# Designing a nanobody against an NADH dehydrogenase subunit

The target is the respiratory-chain NADH dehydrogenase 24 kDa subunit from Bacillota.

Target sequence: MDILVCIGSSCHLKGSRLVIQRLDELIKEKGLEQKLTLKGSFCMGQCANDGIAVKCQDQVYNLKPEGVDEFFENTILTKI

Starting nanobody, numbered sequentially along the chain: QVQLQESGGGLVQAGGSLRLSCAVSGILVSISEMYWYRQAPGKQRELVAIILVRGSTEYADSAKGRFTISRDNTKNTVYLQMDNLKPEDTAVYYCNAFRDGNDYWGQGTQVTVSS

The two are predicted to dock like this:
Amino acid sequence: MDILVCIGSSCHLKGSRLVIQRLDELIKEKGLEQKLTLKGSFCMGQCANDGIAVKCQDQVYNLKPEGVDEFFENTILTKI
Amino acid sequence: QVQLQESGGGLVQAGGSLRLSCAVSGILVSISEMYWYRQAPGKQRELVAIILVRGSTEYADSAKGRFTISRDNTKNTVYLQMDNLKPEDTAVYYCNAFRDGNDYWGQGTQVTVSS
């Protein structure tokens, strides 16, 4: 299953990389490297007011770096 | 001490090619998220290419199909192969590493594409 993290304008850049880093850590911790593929994706170049866009199974979620653990547990793990 | 040093920039005619290098010391590229950015005069710095720890790559639409990011973990070096260059690619190109919540930047290398 692909997890695409929006990597866009400089205003979101640091937040996107924190989201990517935490997702990568969680995938390793849970031993899910064979089931989950983490990718960066260039969104349409528009800054969201809040949060980082993450796409999975054609659904778009907005999360802050501190919300990644909850997103992983409640959304990602329920889809696999 | 972490250092990133870009090289391989220069003047090239439109349609030409350049290969940029980023020599890294103090951290391992094999376990870092590595990025190429560029900044044209009077414009905001923009992300051009990424390579994630597990080797997944992605490109800005302006670079897709023409640019290729790669790395050589034995030389601790990241590359940007730039083909079919256009005048719009004229910018200072920066290597960036992100690890453990920290940004590390090189000083940049100038790429100038003449029409």
């Amino acid at each position: 299953m692909d997890i695409l993290v929006c990597i866009g304008s400089s205003c979101h850049l640091k937040g996107s990389r924190l989201v990517i880093q935490r997702l990568d850590e969680l995938i390793k911790e849970k031993g899910l490297e064979q089931k989950l593929t983490l990718k960066g994706s260039f969104c349409m170049g528009q800054c969201a007011n809040d949060g980082i866009a993450v796409k999975c199974q054609d659904q778009v979620y907005n999360l802050k770096p501190e919300g990644v653990d909850e997103f992983f547990e409640n959304t990602i793990l329920t889809k696999i | 001490q972490v250092q990133l040093q870009e090289s391989g920039g220069g003047l090239v005619q439109a349609g030409g090619s350049l290969r940029l290098s980023c020599a890294v010391s103090g951290i391992l590229v094999s376990i870092s998220e590595m990025y190429w950015y560029r900044q044209a005069p009077g414009k905001q710095r923009e992300l051009v290419a990424i390579i994630l720890v597990r080797g997944s790559t992605e490109y800005a639409d302006s670079a897709k199909g023409r640019f290729t990011i790669s790395r050589d973990n034995t030389k601790n070096t990241v590359y940007l192969q730039m083909d079919n260059l256009k005048p719009e690619d004229t910018a200072v190109y920066y290597c960036n590493a992100f690890r453990d919540g920290n940004d590390y930047w090189g000083q940049g290398t100038q790429v100038t594409v003449s029409s």

All structures and binding outcomes here are computer predictions, not measurements.

## 1. R54E/F98Y

After R54E/F98Y, is the nanobody predicted to bind more or less avidly? Less avidly, it seems. In the starting design, R54 in CDR2 forms a salt bridge with target D24, and F98 in CDR3 rests against target R17 and L18. The variant has no reliable pose. Glutamate could repel D24, but the hydroxyl added at 98 may also contribute.

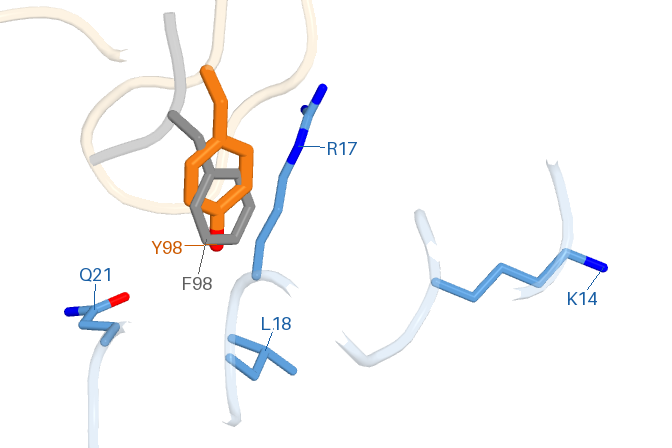
F98Y is shown near target K14, R17, L18 and Q21, with the old side chain gray, the new one orange and target residues blue. The close-ups each come from a single predicted structure, whose polar contacts are dashed; the text follows the consensus of the predictions, so the two can differ.

## 2. Y35H/D100Q

Does Y35H/D100Q leave predicted binding unchanged? No, it goes down. Y35 in CDR1 lies against target R17, while D100 in CDR3 only grazes target Q21. Histidine offers arginine a smaller, more polar ring, but with no trustworthy pose, that explanation is a guess.

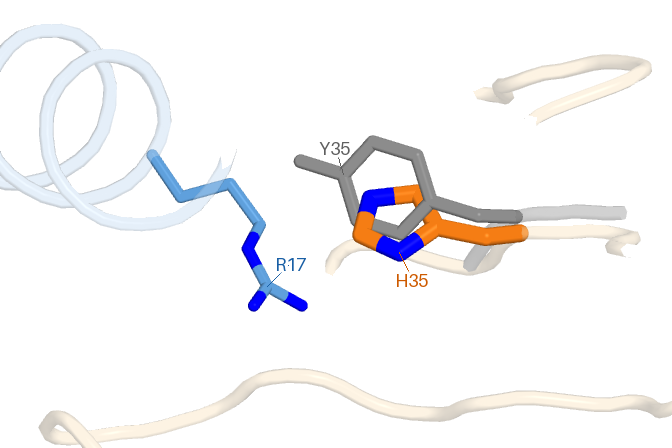
Y35H is shown beside target R17.

## 3. L52R/G101S

Which direction does predicted binding move with L52R/G101S? Nowhere; it stays about flat. In CDR2, L52 packs against target I20 and K39, whereas arginine hydrogen-bonds to the backbone of target G40. In CDR3, serine gives up G101's backbone hydrogen bond to target Q21, instead touching Q21 and bonding to target D24.

The nanobody also shifts. Y35 moves from target R17 to I7, and R54 loses its salt bridge. Gains and losses appear to cancel, and the starting design remains the best so far.

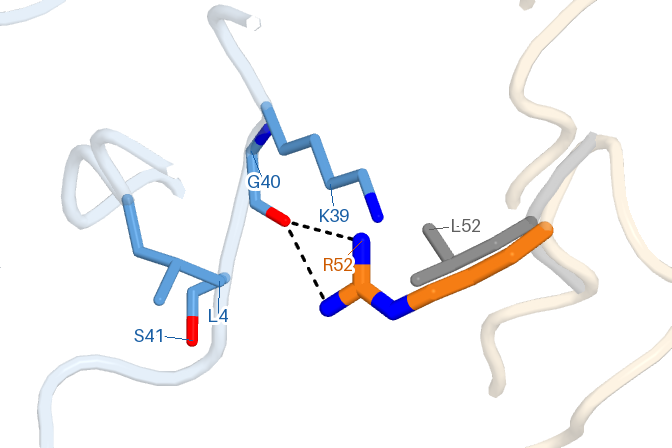
L52R is shown near target K39, G40 and S41, with the old binder laid onto the new pose.

## 4. Y35D/Y59W

Is Y35D/Y59W predicted to be a help, a hindrance or neither? Neither, really. Aspartate replaces Y35's packing on target R17 with a salt bridge, while position 59 in CDR2 barely reaches target F42 with either ring. New contacts form with target H12, but framework residues Y37 and L47 lose their packing on target L13 and I7. The charge pair may simply compensate for lost packing, and neither substitution is kept.

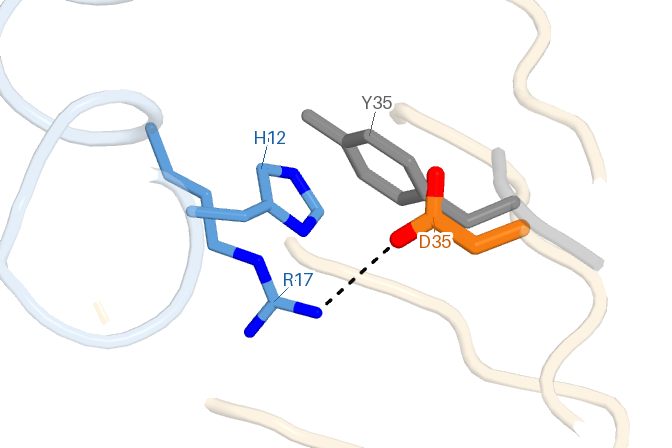
Y35D is shown with target H12 and R17.

## 5. V53P/E58D

Does V53P/E58D strengthen the modelled hold on the target? No, it stays roughly where it was. Both positions are in CDR2. V53 has no lasting contact, and proline only brushes target D24. E58 lies across target G40 and F42; the shorter aspartate leaves G40 but stays on F42 and bonds to its backbone. R54 trades its salt bridge for a backbone bond to target E33, an early sign that the bridge may be replaceable.

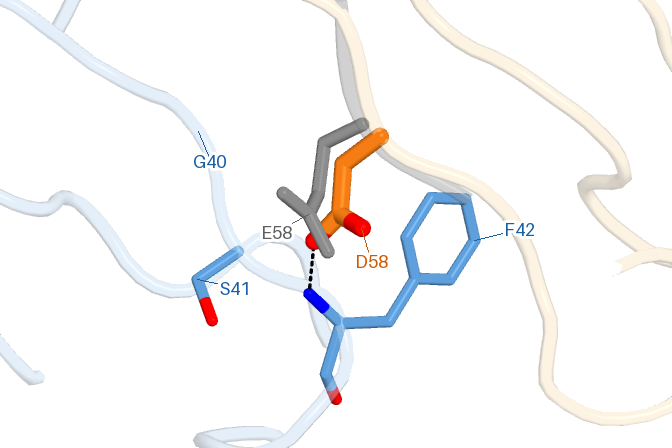
E58D is shown beside target G40, S41 and F42.

## 6. N96Y/F98H/G101F

Would you keep N96Y/F98H/G101F or drop it? Drop it; predicted binding suffers. These CDR3 residues meet one target helix: N96 hydrogen-bonds to R17, F98 covers R17 and L18, and G101 bonds through its backbone to Q21. The variant cannot be placed reliably. Two added rings could crowd the loop, and histidine is less hydrophobic than phenylalanine.

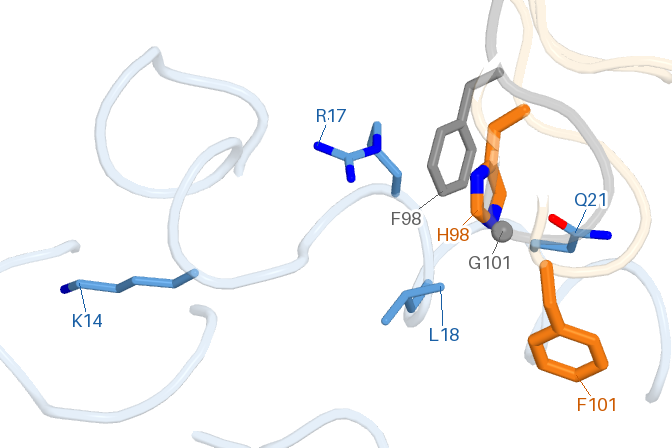
F98H and G101F are shown near target K14, R17, L18 and Q21.

## 7. Y59D/N96H

After Y59D/N96H, should we expect more or less avid binding? Less avid, it seems. Y59 hardly touches target F42, so suspicion falls on N96, whose amide bonds to target R17. A bulkier histidine may fit there less well. No dependable pose emerges, however, and the aspartate cannot be ruled out.

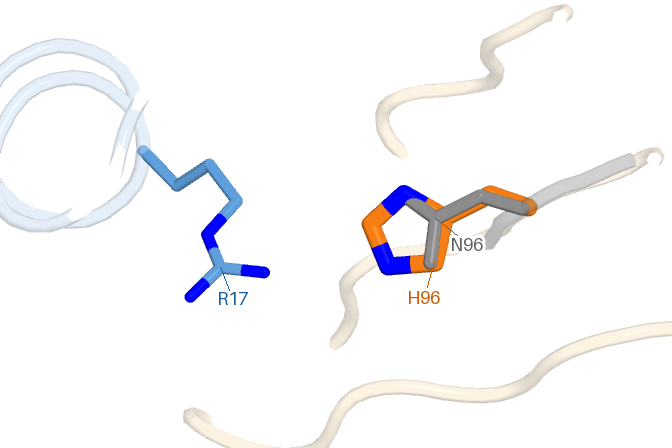
N96H is shown beside target R17.

## 8. Y35V/F98Q/G101S

Does Y35V/F98Q/G101S leave computed binding unchanged? No, it falls, and the pose becomes uncertain. Both rings that pack on target R17 are removed, one for a short branched side chain and one for a polar amide. That seems a likelier cause than the serine beside target Q21, which was tolerated in design 3.

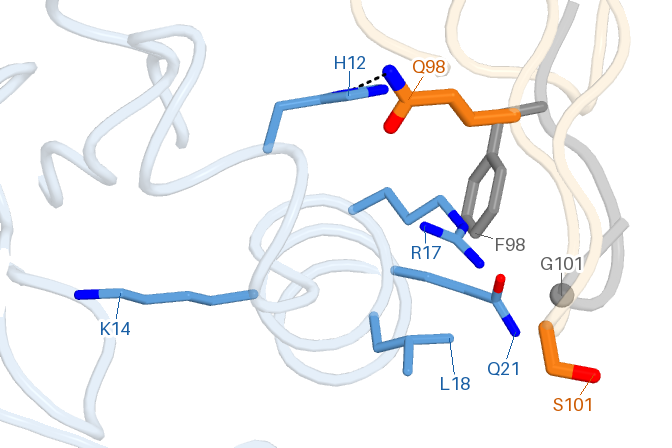
F98Q and G101S are shown near target K14, R17, L18 and Q21.

## 9. R54Q/S56T

Which way does predicted binding move with R54Q/S56T? Upward. Glutamine gives up R54's salt bridge with target D24 and hydrogen-bonds to the backbone of target L36 and L38. S56 only skims target L38 and K39, whereas threonine bonds to the L38 backbone. The nanobody's L52 and V53 also gain packing on target L38 and D24, respectively.

Neutral polar side chains seem well suited to the exposed backbone of this target strand. Both substitutions carry forward into the new best design so far.

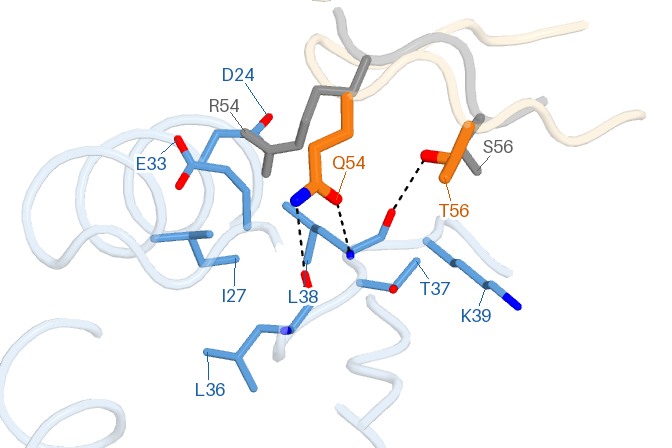
R54Q and S56T are shown with target D24, L36, L38 and K39.

## 10. E33R/E58Y

What is the predicted verdict on E33R/E58Y: help, hindrance or neither? A large hindrance, with no convincing pose. The nanobody's E33, in CDR1, packs on target I20 and Q21 close to the like-charged D24. Arginine would remove that repulsion, but it puts a long, positive side chain near target R17. Tyrosine at 58 might also be too bulky for the spot against target G40 and F42.

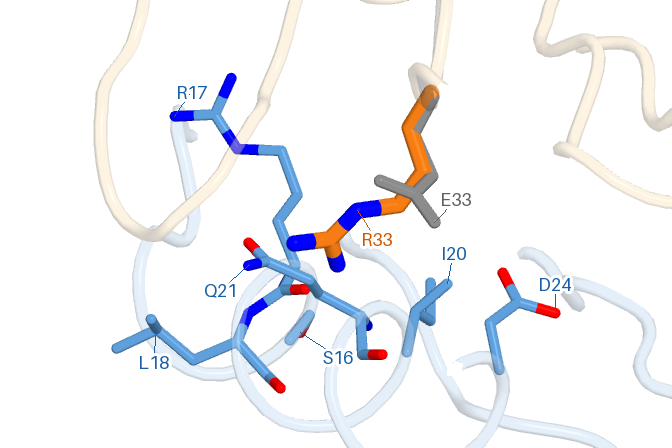
E33R is shown near target R17, I20, Q21 and D24, with the variant laid onto the earlier design's pose.

## 11. Y59W/F98W/D103E

Does Y59W/F98W/D103E strengthen the predicted grip? No, it gets much weaker, and no reliable pose is found. Y59W was tolerated in design 4, which points toward the CDR3 substitutions. Tryptophan may overfill F98's place on target R17 and L18. Glutamate keeps D103's charge, but its extra length could misalign the salt bridge with R17.

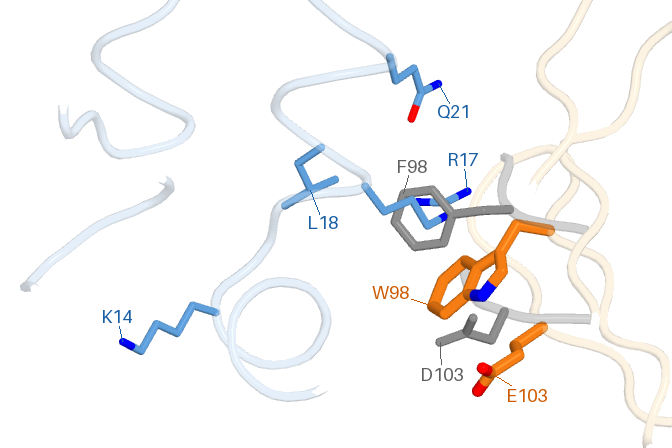
F98W and D103E are shown near target K14, R17, L18 and Q21.

## 12. N96Y/F98Y

Would you keep or drop N96Y/F98Y? Drop it; modelled binding suffers. Y96 retains the hydrogen bond to target R17 and adds packing, while Y98 still covers target R17 and L18. The loss is a backbone bond from the nanobody's D100 to target Q21. The larger residues may nudge CDR3, though the contacts explain the decline only weakly.

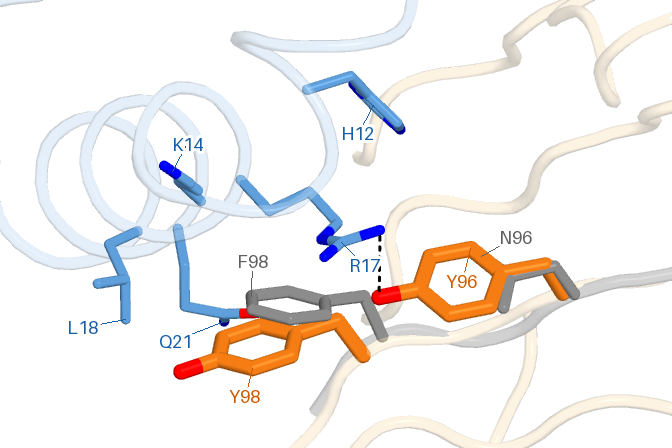
N96Y and F98Y are shown near target K14, R17, L18 and Q21.

## 13. E33I/D103N

After E33I/D103N, is predicted binding more or less avid? Much less avid, it seems, and the pose is unresolved. Isoleucine removes the negative charge near target D24 but cannot hydrogen-bond through its side chain. Asparagine preserves D103's shape without the charge that pairs with target R17. Losing that salt bridge is a plausible cause, though its effect is not isolated.

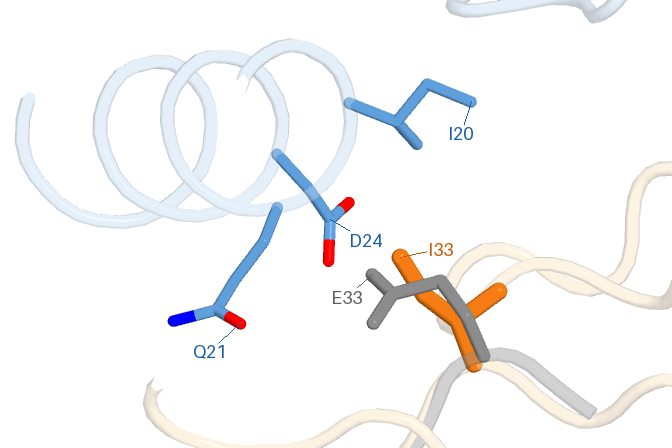
E33I is shown with target I20, Q21 and D24.

## 14. Y35N/I50M/D100Y

Does Y35N/I50M/D100Y leave expected binding unchanged? No, it goes down. Methionine in CDR2 keeps I50's packing on target I7, and Y100 keeps the backbone bond to target Q21. Asparagine, however, loses Y35's contact with target R17 and only grazes H12, while the nanobody's E33 moves from target I20 and Q21 onto R17. Unlike the aspartate in design 4, asparagine has no charge to make up for the missing ring, which may explain the drop.

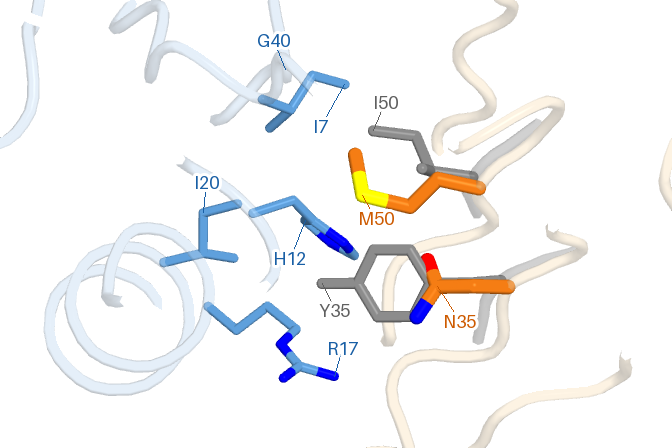
Y35N and I50M are shown with target I7, H12 and R17.

## 15. I31T/D100R

In which direction does computed binding move with I31T/D100R? Upward. I31 in CDR1 has no steady contact, and threonine just brushes target K28. Position 100 keeps its backbone bond to target Q21 despite the charge reversal, and the nanobody's F98 gains one to the same residue. CDR3 may be sitting better, but these small changes do not fully explain the gain. Both substitutions join the best design so far.

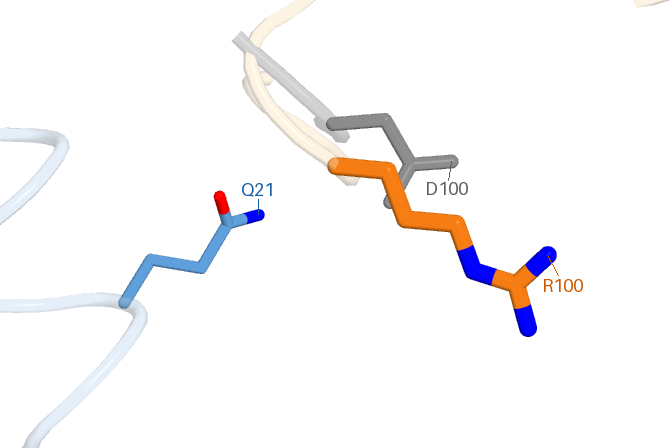
D100R is shown beside target Q21.

## 16. E33Q/R99D/G101E

Is E33Q/R99D/G101E expected to help, hinder or do neither? It is a large help. Glutamine sheds E33's like charge near target D24, stays on target I20, and both packs on target R17 and bonds to its backbone. E101 adds packing on target L18 while keeping glycine's backbone bond to Q21. Position 99 scarcely touches Q21 before or after.

Y37's packing on target L13 and F98's new backbone bond are lost. Still, relieving repulsion while adding contacts plausibly outweighs this, though no substitution can take sole credit. All three are kept.

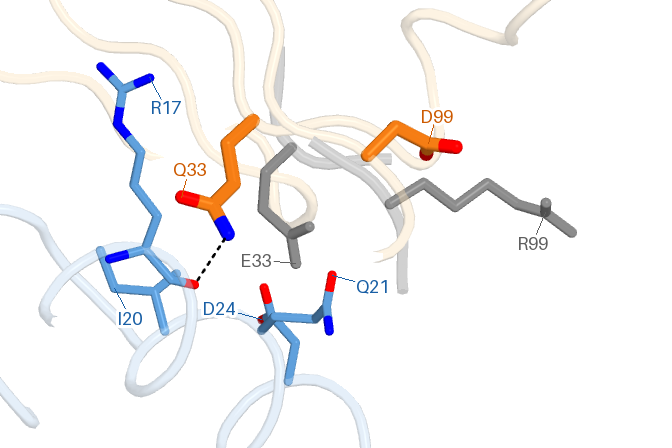
E33Q and R99D are shown near target R17, I20, Q21 and D24.

## The resulting nanobody

Design 16 is the best overall, with a confidently modelled interface and far better predicted binding than the start. It carries I31T/E33Q/R54Q/S56T/R99D/D100R/G101E.

Final sequence: QVQLQESGGGLVQAGGSLRLSCAVSGILVSTSQMYWYRQAPGKQRELVAIILVQGTTEYADSAKGRFTISRDNTKNTVYLQMDNLKPEDTAVYYCNAFDRENDYWGQGTQVTVSS

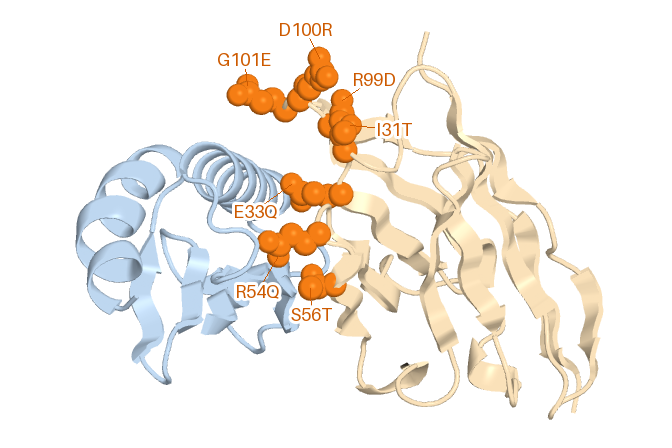
The final complex is shown with the target pale blue, the binder pale orange and the side chains that differ from the start as orange spheres.

## What the target wants

The predictions favor surrounding target R17 with the nanobody's Y35 and F98 for packing, Y37 and N96 for hydrogen bonds, and D103 for a salt bridge. Along the same helix, they favor a neutral amide at binder position 33, glutamate at 101 against target L18, and CDR3 backbone bonds to target Q21.

On the target's strands, they favor glutamine at binder position 54 and threonine at 56, bonding to the backbone around L36 and L38. The nanobody's L47, I50, E58 and A60 cover the patch around target I7 and F42, and its L52 packs on target I20 and K39.

The predictions argue against replacing N96, F98 or D103, even conservatively, and against shrinking Y35 without a compensating charge. Arginine or isoleucine at 33, glutamate at 54 and tyrosine at 58 also look risky. Since substitutions were always made in groups, each of these preferences is an inference.